Nanobody variants against the adapter protein ClpS

The starting design is a 123-residue nanobody modelled on the ATP-dependent Clp protease adapter protein ClpS, from the Terrabacteria group.

Target sequence: MSTLTVTPVLGSGVETRNQTLKPWKVIVLNDDFNTFEHVARCLLKYIPNLTPDRAWELTNQIHNEGRAIVWVGSLEQAELYHEQLKREGLTLAPLENT

Starting design: QVQLVESGGGVVQPGRSLRLSCAASGFLSSIDPMGWYRQAPGKQRELVASIVEFLGLTNYADSVKGRFTISRDNSKNTMYLQMNSLKPEDTAVYYCARVIYGERISEPPKEYWGQGTQVTVSS

The two are predicted to dock like this:
Amino acid sequence: MSTLTVTPVLGSGVETRNQTLKPWKVIVLNDDFNTFEHVARCLLKYIPNLTPDRAWELTNQIHNEGRAIVWVGSLEQAELYHEQLKREGLTLAPLENT
Amino acid sequence: QVQLVESGGGVVQPGRSLRLSCAASGFLSSIDPMGWYRQAPGKQRELVASIVEFLGLTNYADSVKGRFTISRDNSKNTMYLQMNSLKPEDTAVYYCARVIYGERISEPPKEYWGQGTQVTVSS
Repeated sequence: MSTLTVTPVLGSGVETRNQTLKPWKVIVLNDDFNTFEHVARCLLKYIPNLTPDRAWELTNQIHNEGRAIVWVGSLEQAELYHEQLKREGLTLAPLENT
Repeated sequence: QVQLVESGGGVVQPGRSLRLSCAASGFLSSIDPMGWYRQAPGKQRELVASIVEFLGLTNYADSVKGRFTISRDNSKNTMYLQMNSLKPEDTAVYYCARVIYGERISEPPKEYWGQGTQVTVSS
């Protein structure tokens, strides 16, 4: 099943991110404590407008690449999501706007 | 311990249908991806269909979209592949497979494979 977990996602779409208008990034890191399911469910619960397939892709990216950007936007909203995910036990990078 | 056993293969005429079954032993988690692969003689093994049940996600190879349907029956710990409108190019050994994630997101997943079942579509 390498194509489901460790290979590029079939038909990976181009997601355009405008790099200058909403700069703050919420970044989830790989860790030795959380399960795939818990990470995916937390993303679905707290990150707005996230589809199940997108949450699965992000969770696999965290596993395969060590990190994933799960939200980009205003500082106030990024702080909220960062806090919410951290309270669920996820490992997060410090907030950054680069 | 995880064992996967395929059944339902056979010889059929083009345009007919077959249903493959994959019975799993051991614990089967809805988060663990399952899928069907096939390998024709002299060709590389290719993904046919996959399912991640807890997310409601299914994926299909372009060559089988609209003709094949993957499903699970959790009460029987069994995965199915319904193959309609079969074509000679669908002839292959079909394998079911399961990826078991470790307890932690940092752990590499483990792959488990069945023995395969032959599907032959001949005019």

Residues are numbered sequentially along each chain, not by an antibody scheme. In CDR2, Val52, Phe54, Leu55 and Leu57 gather around the target's helical Trp56, while Ile31 of CDR1 and Tyr101 of CDR3 touch both that ring and target Phe36. Further along CDR3, Arg104, Ile105 and Ser106 follow the target loop from Asp31 to Asn34. The target's N-terminus also rests against the binder. All structures are predicted, and each effect comes from comparing computed interfaces, not from measurement.

1. Phenylalanine 54 to glutamate is predicted to weaken binding greatly. In the parent sequence this CDR2 ring lies against target Ala40, Arg41 and Trp56, whereas the mutant cannot be placed reliably. A carboxylate probably cannot replace that broad nonpolar contact, even with an arginine nearby.

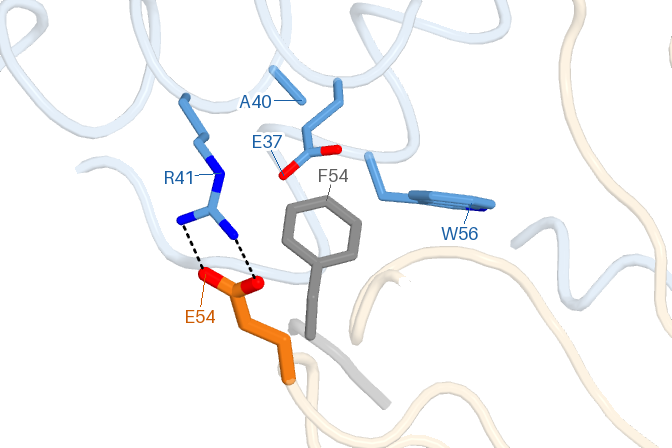
Phenylalanine 54 to glutamate, with the old side chain in gray, the new one in orange, and target Glu37, Ala40, Arg41 and Trp56 in blue. Only one of the repeated predictions is pictured each time, with dashes for its possible hydrogen bonds; the text goes by what most predictions agree on, which may be fewer bonds.

2. Isoleucine 105 to arginine sharply weakens predicted binding. The CDR3 isoleucine nestles among target Phe36, Val39 and Ile62, and its backbone hydrogen-bonds to target Asn34 and His63. No dependable binding mode emerges with arginine, which is likely too long and too polar for this hydrophobic pocket.

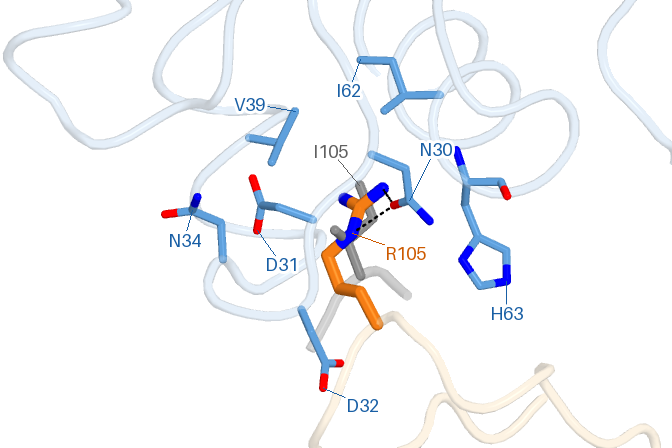
Isoleucine 105 to arginine, among target Asp31, Asn34, Val39, Ile62 and His63.

3. Phenylalanine 54 to isoleucine is predicted to weaken binding. The mutant's position on the target is uncertain, so its contacts cannot be read. Hydrophobicity alone seems insufficient: a shorter, branched side chain may fail to span target Ala40, Arg41 and Trp56 as the ring does.

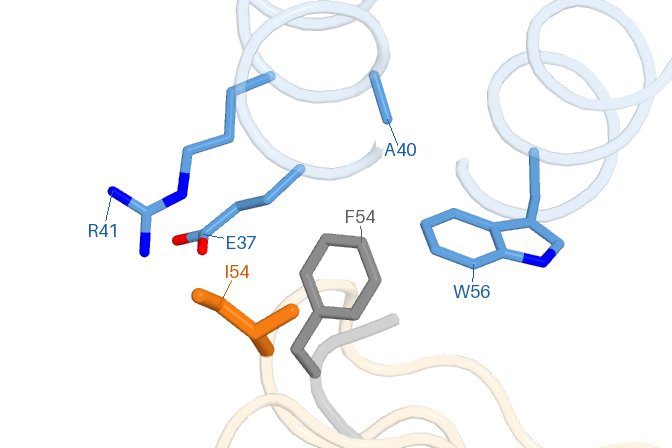
Phenylalanine 54 to isoleucine, beside target Glu37, Ala40, Arg41 and Trp56.

4. Together, isoleucine 31 to serine and glutamate 107 to threonine are predicted to strengthen binding greatly. In CDR1, serine trades the isoleucine's contacts with target Phe36, Glu37 and Trp56 for a hydrogen bond to Glu37, a natural partner for a hydroxyl. Binder residue 107 only grazes target Phe36 and His63 before and after, while binder Pro109 gains contact with His63. This mutant alone cannot divide the credit, and both mutations enter the parent sequence.

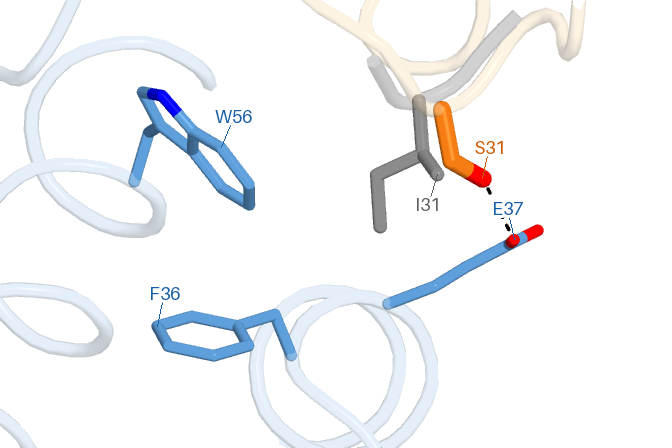
Isoleucine 31 to serine, with target Phe36, Glu37 and Trp56.

5. Threonine 107 to serine leaves predicted binding about the same. Either CDR3 side chain merely brushes target Phe36 and His63, so the threonine methyl appears to contribute little. The parent sequence keeps threonine.

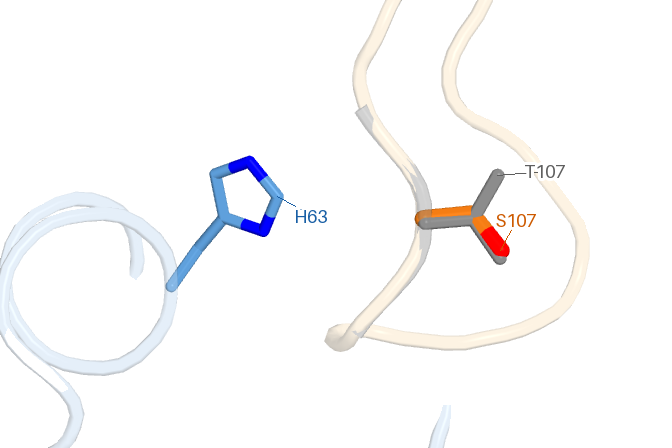
Threonine 107 to serine, near target His63.

6. With leucine 57 to valine, binding is predicted to weaken. Both CDR2 side chains touch target Pro52 and Asp53, but the hydrogen bond from binder Ser31 to target Glu37 disappears. The shorter, beta-branched valine may alter how the binder sits, though the local contacts do not explain the result.

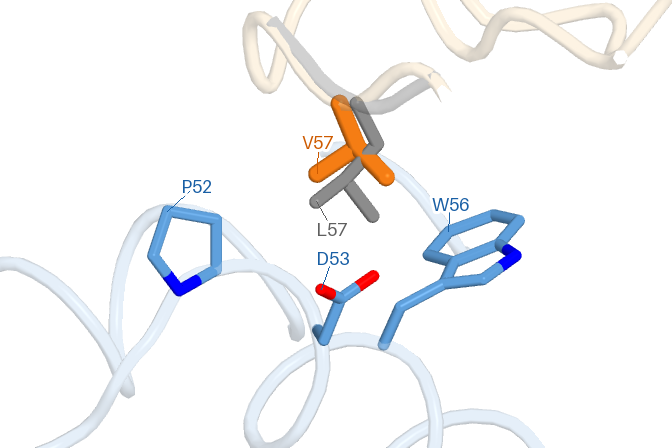
Leucine 57 to valine, beside target Pro52, Asp53 and Trp56.

7. Arginine 104 to glutamate is expected to weaken binding severely. The CDR3 arginine rests against target Asp32 and hydrogen-bonds to its backbone, and the mutant has no trustworthy placement. Reversing the charge beside target Asp31 and Asp32 plausibly introduces repulsion.

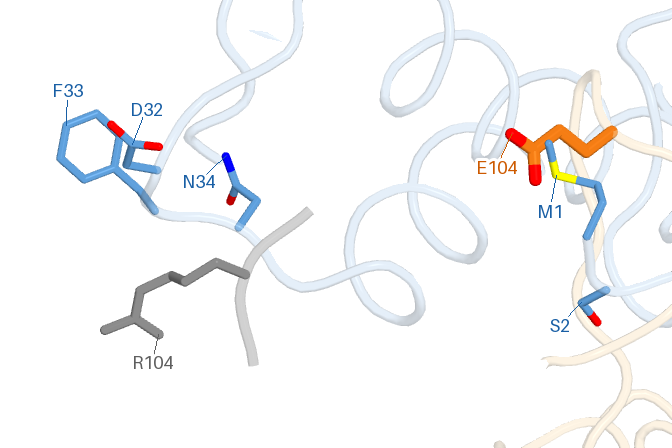
Arginine 104 to glutamate, overlaid on the pose of the parent sequence, with target Met1, Ser2, Asp32, Phe33 and Asn34.

8. Combining phenylalanine 54 to leucine with serine 106 to arginine weakens modelled binding greatly. The complex becomes too uncertain to interpret. One mutation removes the ring that meets target Glu37, Ala40, Arg41 and Trp56; the other removes a small CDR3 hydroxyl that hydrogen-bonds to target Asp32 and the backbone of Asp31. Either loss could be responsible.

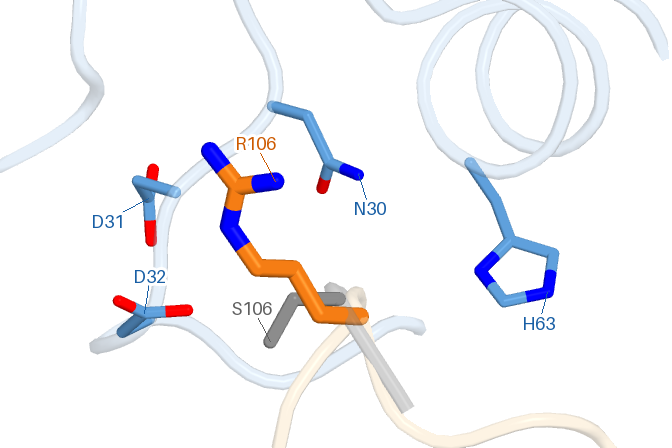
Serine 106 to arginine, with target Asn30, Asp31, Asp32 and His63.

9. Valine 52 to isoleucine is predicted to strengthen binding. In the current parent sequence valine scarcely reaches target Trp56, while isoleucine, larger by one carbon, settles against it. The added nonpolar contact apparently outweighs the loss of the hydrogen bond from binder Arg104 to the target Asp32 backbone. Ile52 is carried forward.

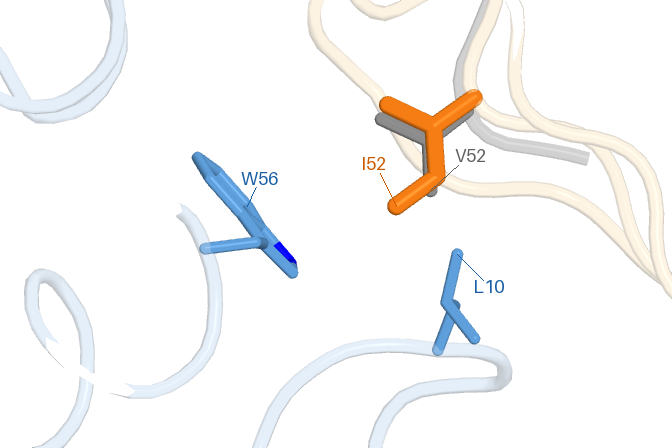
Valine 52 to isoleucine, with target Leu10 and Trp56.

10. Proline 33 to lysine strengthens predicted binding. The CDR1 proline only skims target Trp56, and lysine makes no lasting target contact, but the binder shifts. Its Arg104 regains the bond to the target Asp32 backbone and its Pro109 meets target Phe36, while its Ser31 and Tyr101 lose hydrogen bonds to target Glu37 and Asn60, respectively. The benefit looks indirect, perhaps from releasing proline's backbone constraint. Lys33 joins the parent sequence.

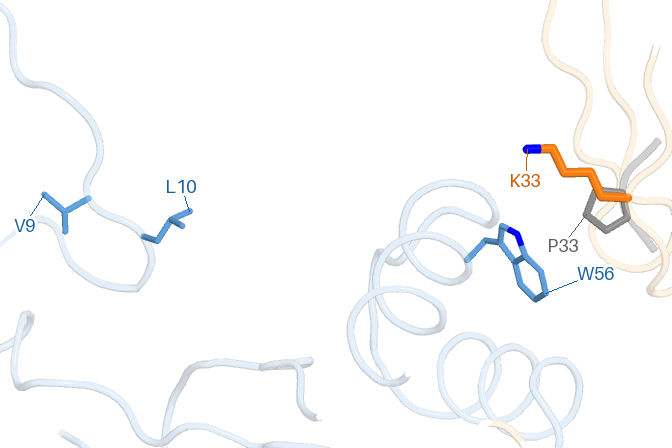
Proline 33 to lysine, with target Val9, Leu10 and Trp56.

11. Tyrosine 101 to glutamate, paired with glycine 102 to tyrosine, is predicted to weaken binding greatly. Binder Glu101 finds no stable partner, and the new Tyr102 takes over the contacts with target Phe36 and Trp56. Binder Glu103 gains a backbone hydrogen bond with target Phe36, but binder Arg104 loses its hold on target Asp32. Moving the ring along by one residue may pull CDR3 out of register, although the two mutations are not separated here.

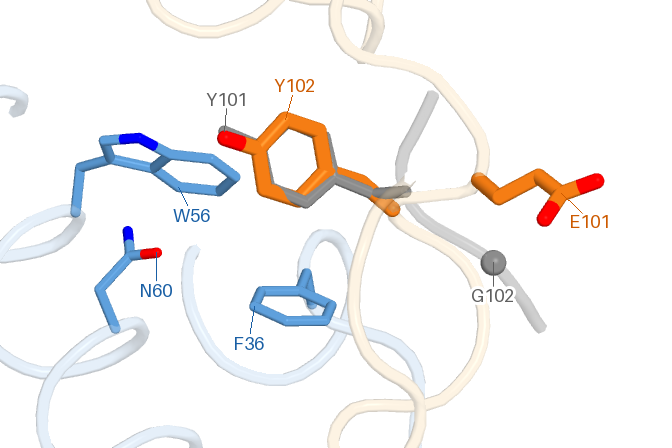
Tyrosine 101 to glutamate and glycine 102 to tyrosine, with target Phe36, Trp56 and Asn60.

12. For leucine 55 to tyrosine, the prediction is much weaker binding. The CDR2 leucine fits against target Pro52 and Trp56, and no clear docking arrangement is found with tyrosine. Its longer, rigid ring and hydroxyl may be hard to accommodate on this nonpolar patch.

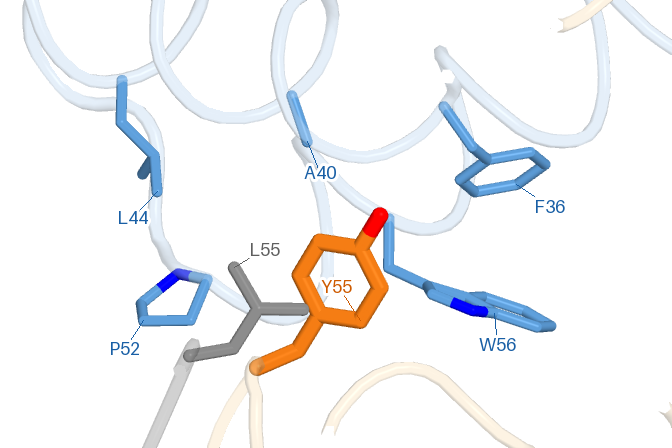
Leucine 55 to tyrosine, among target Phe36, Ala40, Leu44, Pro52 and Trp56.

13. Threonine 107 to serine, now in a parent sequence carrying Ile52 and Lys33, makes no appreciable difference to predicted binding. Contact with target Phe36 and His63 remains marginal, and threonine stays.

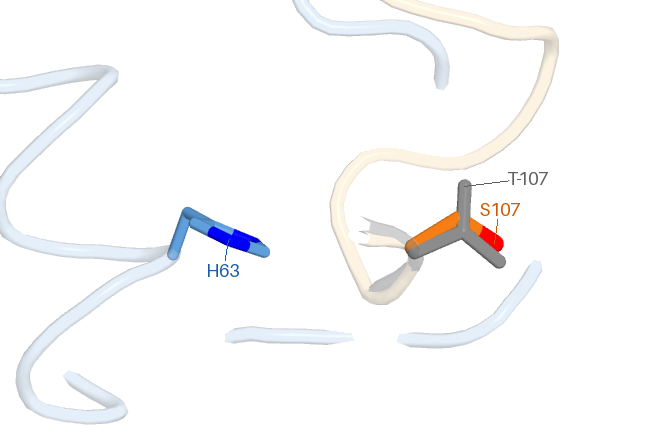
Threonine 107 to serine, shown with target His63.

14. Leucine 55 to asparagine is predicted to weaken binding sharply. The mutant cannot be positioned with any assurance. Asparagine is close to leucine in size, which suggests that its polar amide is a poor match for the rings of target Pro52 and Trp56.

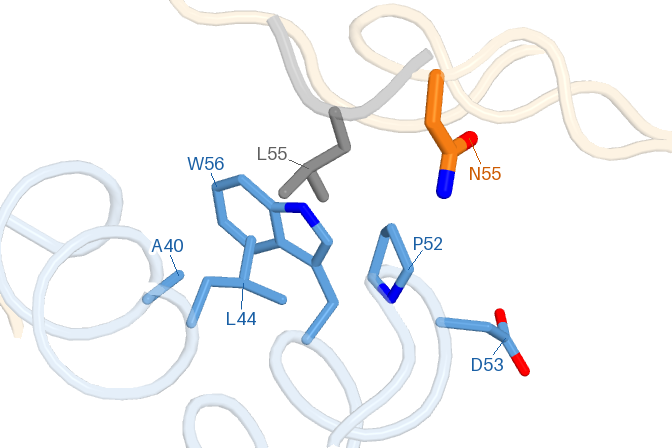
Leucine 55 to asparagine, with target Ala40, Leu44, Pro52, Asp53 and Trp56.

15. Isoleucine 52 to methionine plus leucine 55 to glutamate greatly weakens computed binding. Methionine still touches target Trp56. Glutamate gives up that ring, forms a salt bridge with target Arg41 and lies against target Leu44 and Pro52. Binder Ser31 and Phe54 lose target Glu37, and binder Ile105 loses packing against target Asn34. The salt bridge may not repay the cost of a charge among nonpolar groups, but methionine could share the blame.

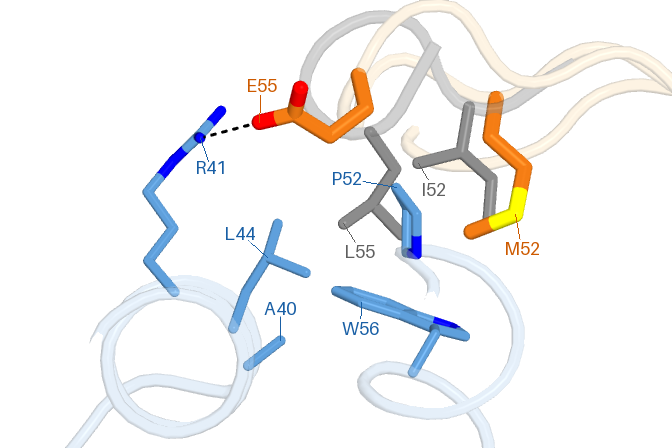
Leucine 55 to glutamate and isoleucine 52 to methionine, with target Arg41, Leu44, Pro52 and Trp56.

16. Isoleucine 52 to methionine with isoleucine 105 to valine is expected to weaken binding greatly. Methionine again meets target Trp56. Valine preserves the backbone hydrogen bonds, but no longer presses against target Val39, Ile62 or His63. Binder Ser31 and Leu55 also part from target Glu37 and Pro52, respectively. An underfilled pocket is a plausible cause, though neither mutation is tested alone.

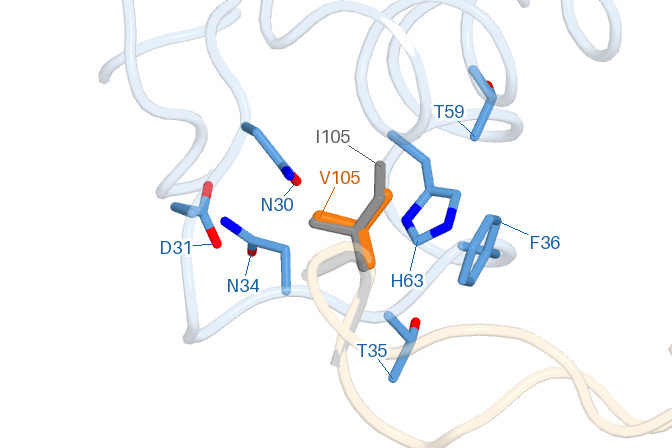
Isoleucine 105 to valine, among target Asp31, Asn34, Phe36, Thr59 and His63.

17. Threonine 107 to glutamate leaves predicted binding essentially unchanged. The restored starting residue, like threonine, makes only glancing contact with target Phe36 and His63. This points to binder Ser31 as the likelier source of the gain in mutant 4, although the surrounding sequence has since changed. Threonine is retained.

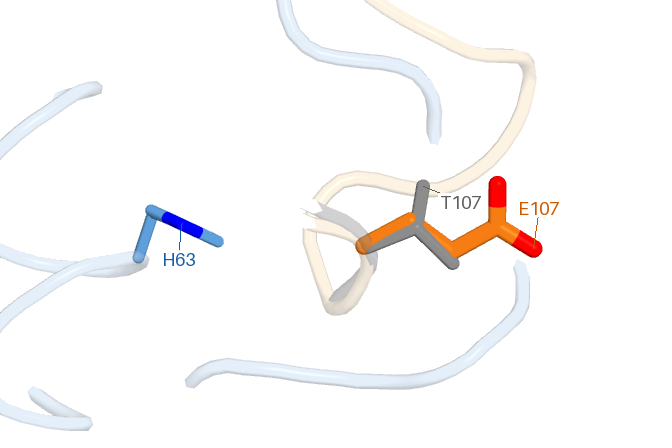
Threonine 107 to glutamate, near target His63.

18. On its own, phenylalanine 54 to leucine is predicted to weaken binding severely. Leucine keeps contact with target Glu37 but loses Ala40, Arg41 and Trp56. Binder Ser31 and Leu55 also slip away from target Glu37 and Pro52, respectively. Together with the glutamate and isoleucine mutants, this suggests that the site needs the reach and flat surface of the ring.

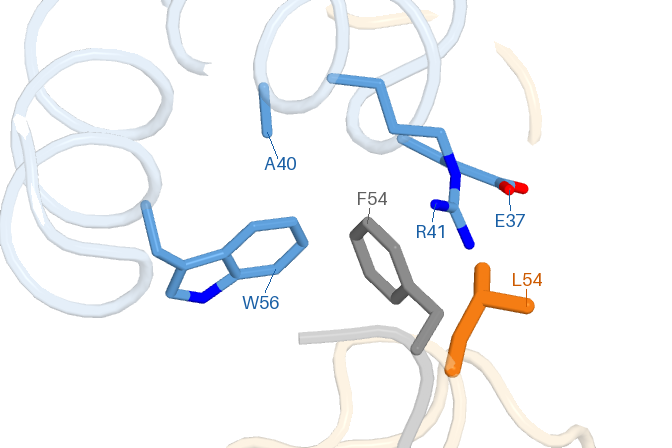
Phenylalanine 54 to leucine, beside target Glu37, Ala40, Arg41 and Trp56.

19. Tyrosine 101 to valine weakens predicted binding by a wide margin. Valine still touches target Phe36 and Trp56, but binder Arg104 loses its hydrogen bond to the target Asp32 backbone, and binder Pro109 leaves target Phe36. The tyrosine probably covers more of the aromatic surface and helps hold CDR3 in place.

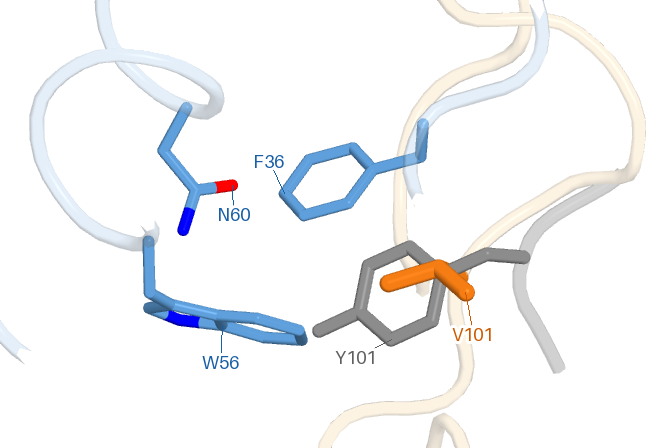
Tyrosine 101 to valine, with target Phe36, Trp56 and Asn60.

The best design overall is mutant 10, which differs from the start by Ser31, Lys33, Ile52 and Thr107. Its interface is modelled with confidence, and it is predicted to bind far more strongly than the starting design.

Final sequence: QVQLVESGGGVVQPGRSLRLSCAASGFLSSSDKMGWYRQAPGKQRELVASIIEFLGLTNYADSVKGRFTISRDNSKNTMYLQMNSLKPEDTAVYYCARVIYGERISTPPKEYWGQGTQVTVSS

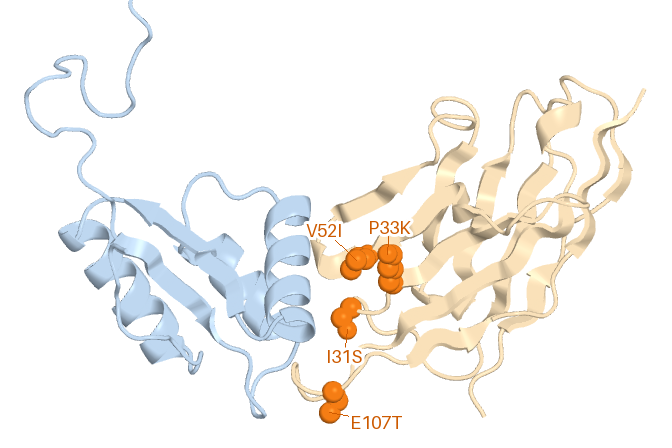
The whole final complex, with the target in pale blue, the binder in pale orange and the side chains that differ from the start as orange spheres.

Against ClpS, the predictions favor a closely fitted hydrophobic cluster around target Trp56 and Phe36. The binder supplies it with aromatic rings at 54 and 101, isoleucine at 52, and leucines at 55 and 57. A second anchor comes from binder Ile105, which reaches target Val39 and Ile62, flanked by an arginine at 104 and a serine at 106 that hydrogen-bond to the target's acidic loop. In CDR1, a small polar residue appears to suit position 31, and lysine is preferred to proline at 33, probably indirectly. Binder position 107 accepts threonine, serine or glutamate.

The predictions argue against replacing the binder's rings with smaller aliphatic groups, shortening Leu57, or putting a polar or bulkier residue at 55. They also disfavor glutamate at 54 or 104 and arginine at 105. A new salt bridge or hydrogen bond is not expected to strengthen binding if it comes at the cost of these anchors.